# Building an interface on an HPt domain, mutation by mutation

The target is an HPt domain-containing protein from an unclassified *Phycicoccus*. HPt domains generally relay phosphoryl groups in bacterial signalling.

Target sequence: MPTDPDRAAAGGDGAKAPMDAVMAAFRDRARDTNLARVEVIEEALGHLQRGVLREEARLTARRAAHSLVGSAGTFGMREASELGRSLEAILDDATGAVGPQVRAGRGLEVVTRLRVALGGSGGSGGSDGSGAPNRPGGGSDSW

The binder is a 64-residue minibinder.

Starting design: SPSKAELIELLERVFLSQQRVLRRRRERAAARGGDPDSIERIDSGKENLTSLFLELVEEILNED

This is the structural model for those sequences.
């Protein structure tokens, strides 16, 4: 009797290991997709900085930023999602207060931070990752 | 090792579980007077999760 499932201190061990692997696959795919989105955004910002960003490319980059915000939010990457919101705003043509070269420069700085937050090859040091909190939203935020 | 069918079943289970979490988060945000941007971000996340699920299923089905 003492060796019963009551010792299920690891109550999800046997059944949850494959689920954890599947969840990791979702996270890894999302990260790779988001890193590809960052490349699209960075290219558009480079063109914006040189004053040659075409409207179609701007809209494509804005859509990439929008998708990144949603994806990062889904996986609890709050900082990445917030940085993506900043890029979305920078690519929006609604602001007129700051010239496009200054906006593009700010955007390229955000891209640098966003790559870190997405945890490119963050295996070095391991624990020095993106700086994102361990706990996904739902706690103290509406997100 | 799990079969292709077993992997797809596990993938679907995780996907549906996460979709339920996002739906409940959306309902709570709306009930607390959630702003349109917060709702749109959740909806974008649900769409992106669906795309990732379909891509992973396709990869499993297309493996030799």
């Amino acid at each position: 009797m003492p060796t019963d499932p009551d010792r299920a201190a690891a109550g999800g061990d046997g059944a949850k290991a494959p689920m954890d692997a599947v969840m990791a696959a979702f996270r890894d795919r999302a990260r790779d997709t988001n890193l590809a989105r960052v490349e699209v955004i960075e290219e558009a910002l480079g063109h914006l900085q040189r004053g040659v960003l075409r409207e179609e490319a701007r809209l494509t980059a804005r859509r990439a930023a929008h998708s990144l915000v949603g994806s990062a939010g889904t996986f609890g990457m709050r900082e990445a999602s917030e940085l993506g919101r900043s890029l979305e705003a920078i690519l929006d043509d609604a602001t007129g207060a700051v010239g496009p070269q200054v906006r593009a420069g700010r955007g390229l700085e955000v891209v640098t931070r966003l790559r870190v937050a997405l945890g490119g090859s963050g295996g070095s040091g391991g624990s020095d990752g993106s700086g994102a909190p361990n706990r996904p939203g739902g706690g103290s935020d509406s997100w | 090792s799990p079969s292709k069918a077993e992997l797809i079943e596990l993938l679907e289970r995780v996907f549906l579980s996460q979709q339920r979490v996002l739906r409940r988060r959306r309902e709570r945000a709306a009930a607390r007077g959630g702003d349109p941007d917060s709702i749109e971000r959740i909806d974008s996340g649900k769409e992106n999760l669906t795309s990732l699920f379909l891509e992973l299923v396709e990869e499993i089905l297309n493996e030799d």

Every structure and every outcome here is computed by a structure prediction model; no assay has measured any of it.

In the starting design, two binder helices lie against the target's helices. From helix 1, Leu10, Leu11 and Val14 cover target residues Pro18, Met19, Val22, Met23 and Phe26. From helix 2, Leu49, Leu52, Phe53 and Leu56 gather around target Phe26, with Leu52 also reaching Arg29, Ala30 and Phe75. Polar contacts frame this greasy center. Binder Glu55 and Glu59 form salt bridges with target Arg29, Asn48 hydrogen-bonds to target Arg37 and to the backbone of Ser67, and Glu40 rests on target His66. Binder Arg41 touches target Val69 and Arg85, placing two positive charges close together.

## R41L and F53Y

With R41L and F53Y, both on helix 2, the mutant has higher predicted affinity than the starting design and becomes the running best. Arg41 sat beside target Val69 and Arg85; Leu41 keeps the Val69 contact without the like charge, which probably helps. Tyr53 stays against target Phe26, as Phe53 did. The two mutations arrive together, so their shares can't be separated.

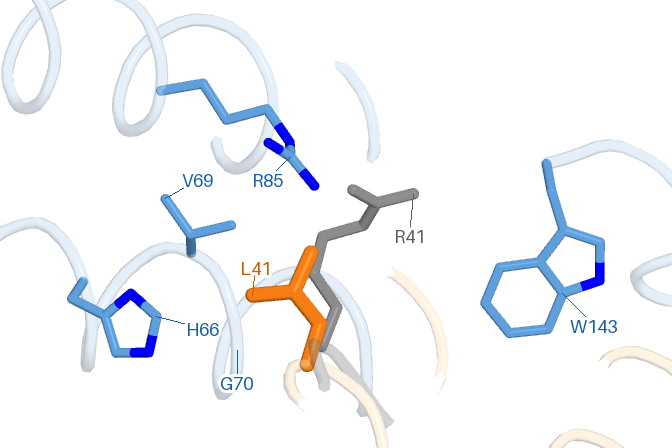
R41L on the binder, with the old side chain in gray, the new one in orange, and target residues His66, Val69, Gly70, Arg85 and Trp143 in blue. Dashes in these pictures mark polar contacts in a single prediction; only those that persist from model to model count as bonds in the text.

## E40S and G45Q

Combining E40S and G45Q, again on helix 2, is predicted to diminish binding, so neither is kept. Glu40 hydrogen-bonds to target His66, whereas the shorter Ser40 only grazes it. Gln45 does gain contacts with target Gly70 and Gly73, plus a hydrogen bond from its backbone to Thr74. Elsewhere, binder Leu22 and Arg25 lose contacts with Thr74 and Gly73. The losses may outweigh the gains, though the pairing leaves each mutation's share open.

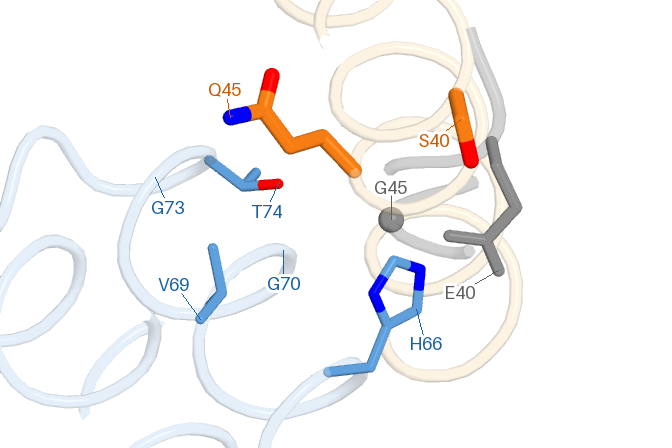
G45Q and E40S on the binder, near target residues His66, Val69, Gly70, Gly73 and Thr74.

## P2R and Y53M

The mutant carrying P2R, in the loop before helix 1, and Y53M, on helix 2, is expected to have far lower affinity; the running best stands. Pro2 touched target Pro18 and Tyr53 touched target Phe26. The model no longer places this mutant reliably on the target, so there are no new contacts to interpret, and the contacts alone don't explain so large a drop.

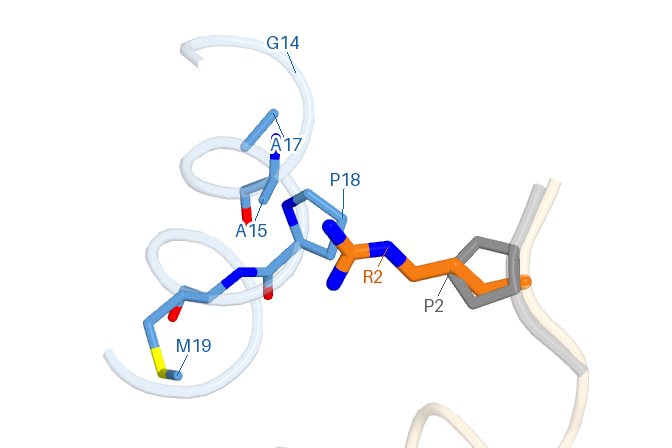
P2R laid onto the earlier design's pose, near target residues Gly14, Ala15, Ala17, Pro18 and Met19.

## Q18I

Q18I, on helix 1, is predicted to boost binding by a large margin, and it is carried forward. Gln18 had no lasting contact with the target, while Ile18 rests against Met23. A greasy side chain plausibly suits that greasy neighbor better than a polar one. Two hydrogen bonds to the target's backbone also appear, from binder Arg25 to Thr74 and from binder Asn48 to Ser67. This mutation was made alone, so the gain belongs to it.

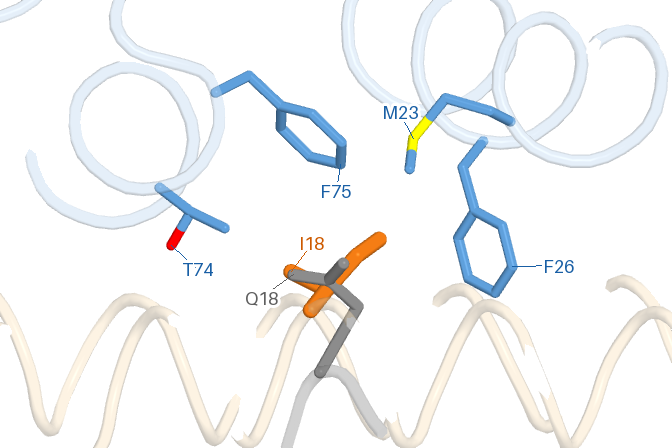
Q18I on the binder, near target residues Met23, Phe26, Thr74 and Phe75.

## N48S

Shortening a helix 2 side chain with N48S gives lower predicted affinity, and the mutation is dropped. Asn48 hydrogen-bonds to target Arg37 and to the backbone of Ser67 while also touching Ser71. Ser48 keeps only the Ser71 contact. The likely reason is size: serine is too short to replace what asparagine provided.

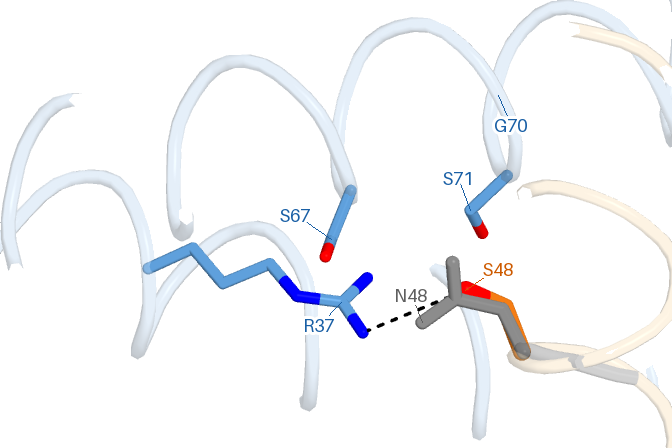
N48S on the binder, near target residues Arg37, Ser67, Gly70 and Ser71.

## P2Y

P2Y, in the loop ahead of helix 1, is expected to enhance affinity, and this mutant is the new running best. Pro2 has no steady contact with the target in the preceding design, but Tyr2 settles against Pro18. An aromatic ring beside a proline is a familiar, favorable pairing, which may account for the gain.

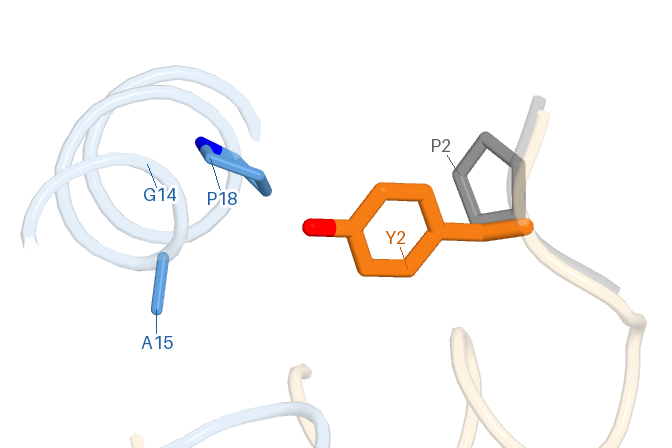
P2Y on the binder, near target residues Gly14, Ala15 and Pro18.

## L41D and N48D

Placing two acids on helix 2, L41D and N48D, yields higher predicted affinity, and both stay. Leu41 touched target His66 and Val69; Asp41 instead forms a salt bridge with Arg85. Asp48 gives up Asn48's hydrogen bond to the backbone of Ser67, but gains a salt bridge with Arg37 and a hydrogen bond to Ser71. Negative charge facing two target arginines is a reasonable explanation, although the contributions can't be divided.

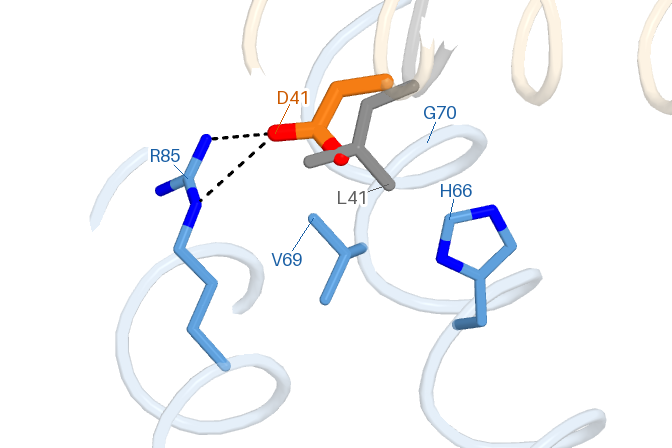
L41D on the binder, near target residues His66, Val69, Gly70 and Arg85.

## R25D and E59A

Joining R25D on helix 1 to E59A on helix 2 is predicted to weaken binding greatly, and the running best is unchanged. Arg25 hydrogen-bonds to the backbone of target Gly73 and Thr74; Asp25 finds no steady partner. Ala59 also loses the salt bridge that Glu59 made with Arg29. Binder Ile18 and Val21 drop their contacts with target Trp143, while Leu56 gains Ala25. Lost polar contacts on both helices probably contribute, in unknown proportion.

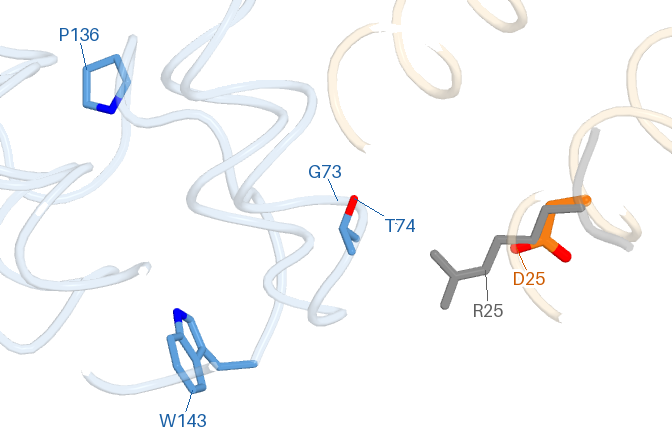
R25D on the binder, near target residues Gly73, Thr74, Pro136 and Trp143.

## L52I

The mutant with L52I, in the middle of helix 2, has lower predicted affinity and is set aside. Ile52 touches the same target residues as Leu52: Phe26, Arg29, Ala30 and Phe75. The one listed loss is distant, the hydrogen bond from binder Arg25 to the backbone of Thr74. The branched isoleucine may fit this spot less well, but the contacts don't settle it.

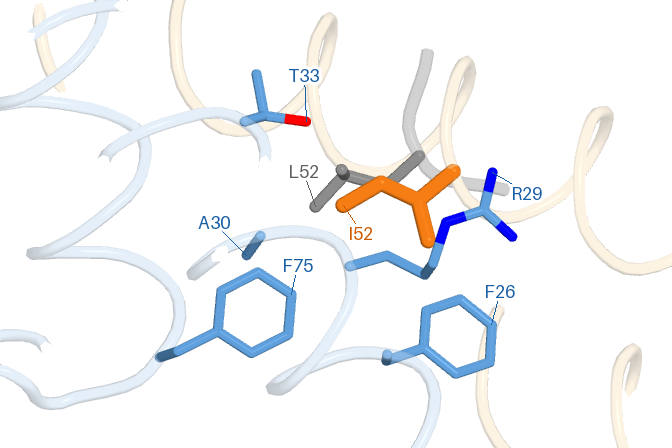
L52I on the binder, near target residues Phe26, Arg29, Ala30, Thr33 and Phe75.

## V14F and R25E

V14F and R25E, both on helix 1, together produce a large predicted loss of affinity, so neither is kept. Phe14 touches the same four residues as Val14: Met19, Val22, Met23 and Phe26. Glu25, by contrast, loses Arg25's hydrogen bonds to the backbone of Gly73 and Thr74, and binder Ile18 comes away from Met23. New contacts from Tyr2 and Leu56 don't compensate. The lost hydrogen bonds are one plausible cause; the larger ring at position 14 could be another.

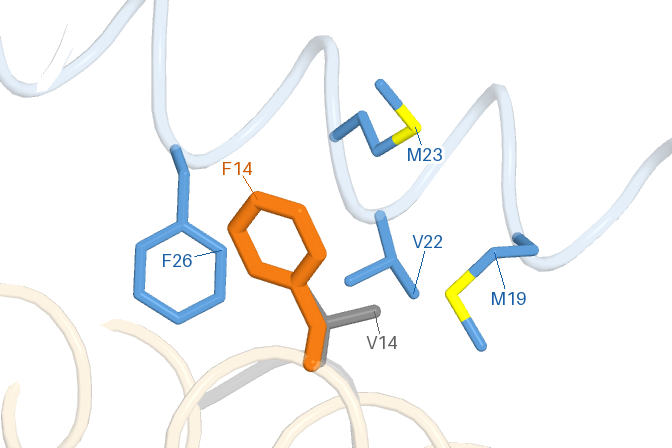
V14F on the binder, near target residues Met19, Val22, Met23 and Phe26.

## S17Y and E40Q

S17Y on helix 1 with E40Q on helix 2 leaves predicted affinity about where it was, and the running best is retained. Ser17 only brushed target Trp143, and Tyr17 finds nothing steady. Gln40 is left with a marginal contact to His66, where Glu40 rested more fully, while binder Asp41 picks up Val69. These are small changes, in keeping with the flat result.

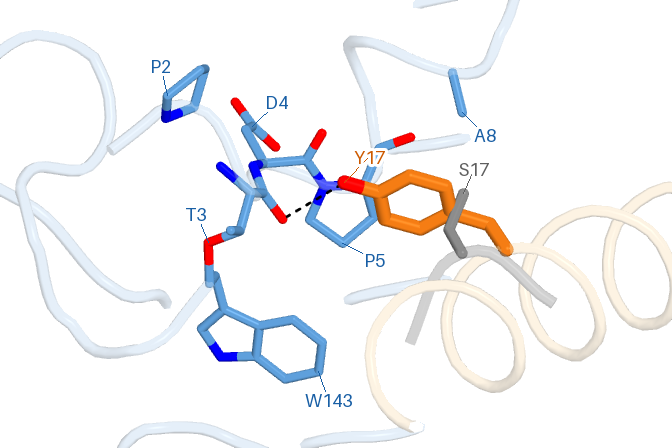
S17Y on the binder, near target residues Pro2, Thr3, Asp4, Pro5, Ala8 and Trp143.

## L49F

L49F, on helix 2, is expected to reduce affinity sharply and goes no further. Phe49 keeps Leu49's contact with target Phe26 and adds Thr74 and Phe75. Meanwhile, Arg25 loses its hydrogen bond to the backbone of Thr74, and Asp48 no longer rests against Ser71. The bulkier ring may disturb its surroundings, so more contact at one position doesn't guarantee a better interface.

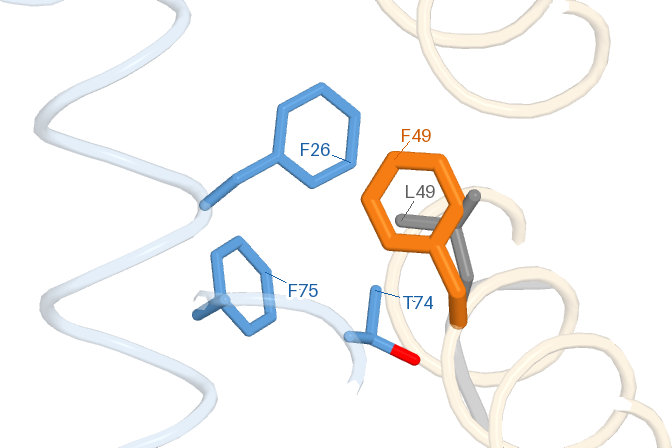
L49F on the binder, near target residues Phe26, Thr74 and Phe75.

## L10F and L52F

With L10F on helix 1 and L52F on helix 2, predicted affinity is far lower, and the running best remains. Leu10 touched target Met19, and Leu52 touched Phe26, Arg29, Ala30 and Phe75. The model loses a dependable placement for this mutant, leaving no contacts to compare. Two larger rings in a close-fitting region may be too much, but which one matters more is unclear.

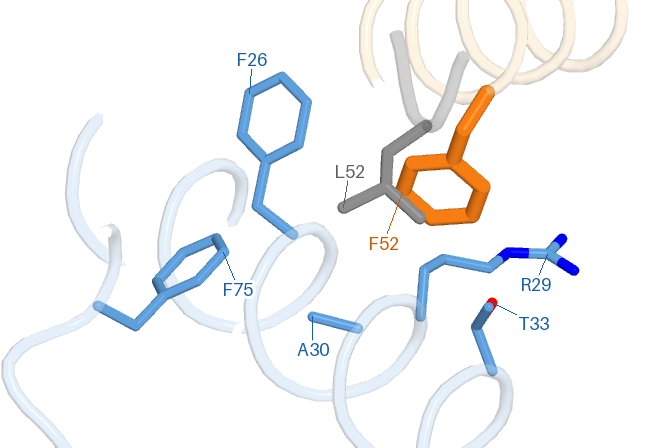
L52F on the binder, near target residues Phe26, Arg29, Ala30, Thr33 and Phe75.

## I18E and D48E

I18E on helix 1 and D48E on helix 2 jointly are predicted to diminish binding severely; both are discarded. Glu18 keeps contact with Met23 and gains a salt bridge with target Arg7, but loses Ile18's contact with Trp143. Glu48 retains all of Asp48's listed contacts. Binder Val21 also leaves Trp143, and Arg25 loses the backbone of Thr74. A charge may fit poorly beside Met23 and Trp143, though the pairing prevents a firm assignment.

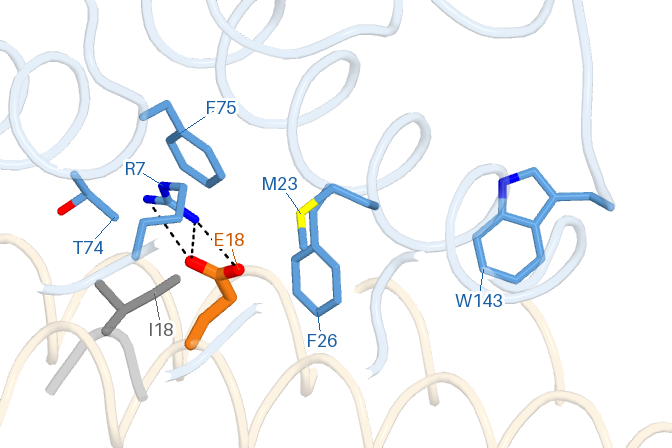
I18E on the binder, near target residues Arg7, Met23, Phe26, Thr74, Phe75 and Trp143.

## L10M

L10M, on helix 1, makes essentially no difference to predicted affinity, and Leu10 stays. Met10 rests against target Met19 just as Leu10 did. Binder Leu52 loses its contact with Phe26, without a clear cost. Leucine and methionine are both greasy and similar in size, which fits the result.

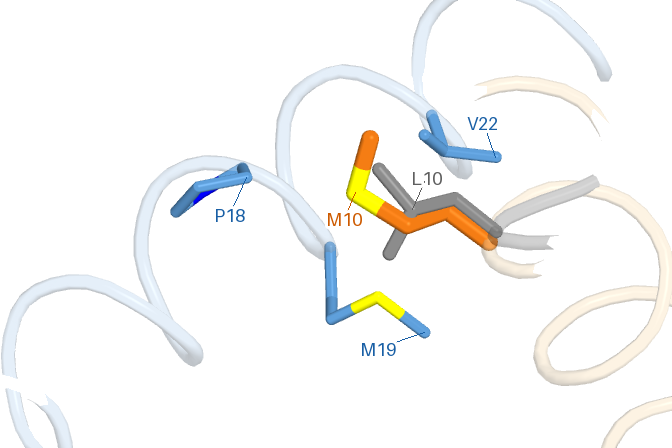
L10M on the binder, near target residues Pro18, Met19 and Val22.

## Y2R and D41S

Y2R in the leading loop, paired with D41S on helix 2, gives lower predicted affinity, and neither is adopted. Arg2 still touches target Pro18, as Tyr2 did. Ser41 loses Asp41's salt bridge with Arg85 and only skims Val69, Gly70 and Arg85, while binder Glu40 drops its contact with His66. Losing the charge pair is a likely contributor, but the Tyr2 change can't be excluded.

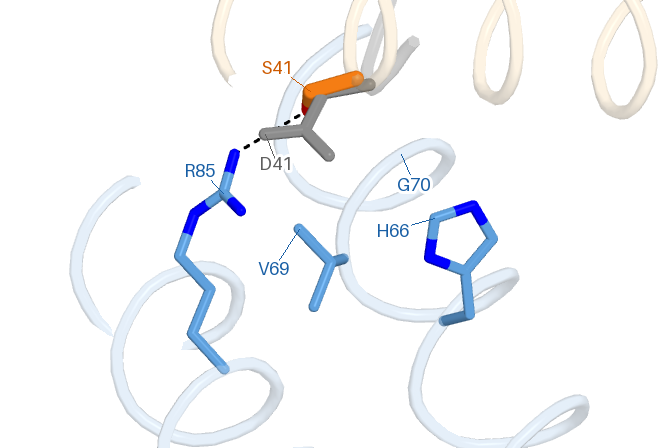
D41S on the binder, near target residues His66, Val69, Gly70 and Arg85.

## The overall best design

The best design is the mutant reached with L41D and N48D. Relative to the start it carries P2Y, Q18I, R41D, N48D and F53Y, and its predicted affinity is far higher.

Final design: SYSKAELIELLERVFLSIQRVLRRRRERAAARGGDPDSIEDIDSGKEDLTSLYLELVEEILNED

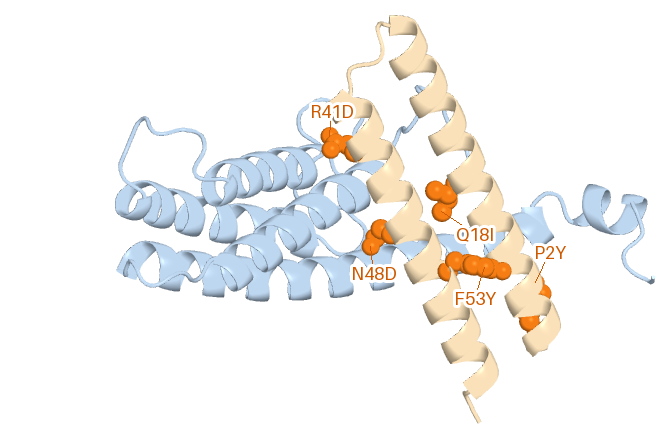
The whole final complex, with the target in pale blue, the binder in pale orange, and the side chains that differ from the start as orange spheres.

## What this target wants from a binder

The predictions favor a greasy center with charged contacts around it. Leucines at binder positions 49 and 52 serve target Phe26 and its neighbors; phenylalanine at 49 and isoleucine at 52 each fare worse alone. Position 10 accepts leucine or methionine against Met19. Position 18 favors isoleucine near Met23 and Trp143, and glutamate there looks risky, though it was tried only alongside another mutation.

Around that center, the target's arginines favor acids: Asp41 for Arg85, Asp48 for Arg37, and Glu55 and Glu59 for Arg29. Of these, Glu55 was never varied, and the evidence for the others comes largely from paired mutations. Serine at 48 is too little by itself. Arg25 appears valuable for reaching the backbone of Gly73 and Thr74, since both mutants with an acid there fall sharply, each with a second mutation present. At position 2, tyrosine against Pro18 is favored.

What to avoid, on these predictions, is adding bulk to the leucine-lined center, giving up charge pairs with the arginines, or judging a mutation by its number of contacts alone.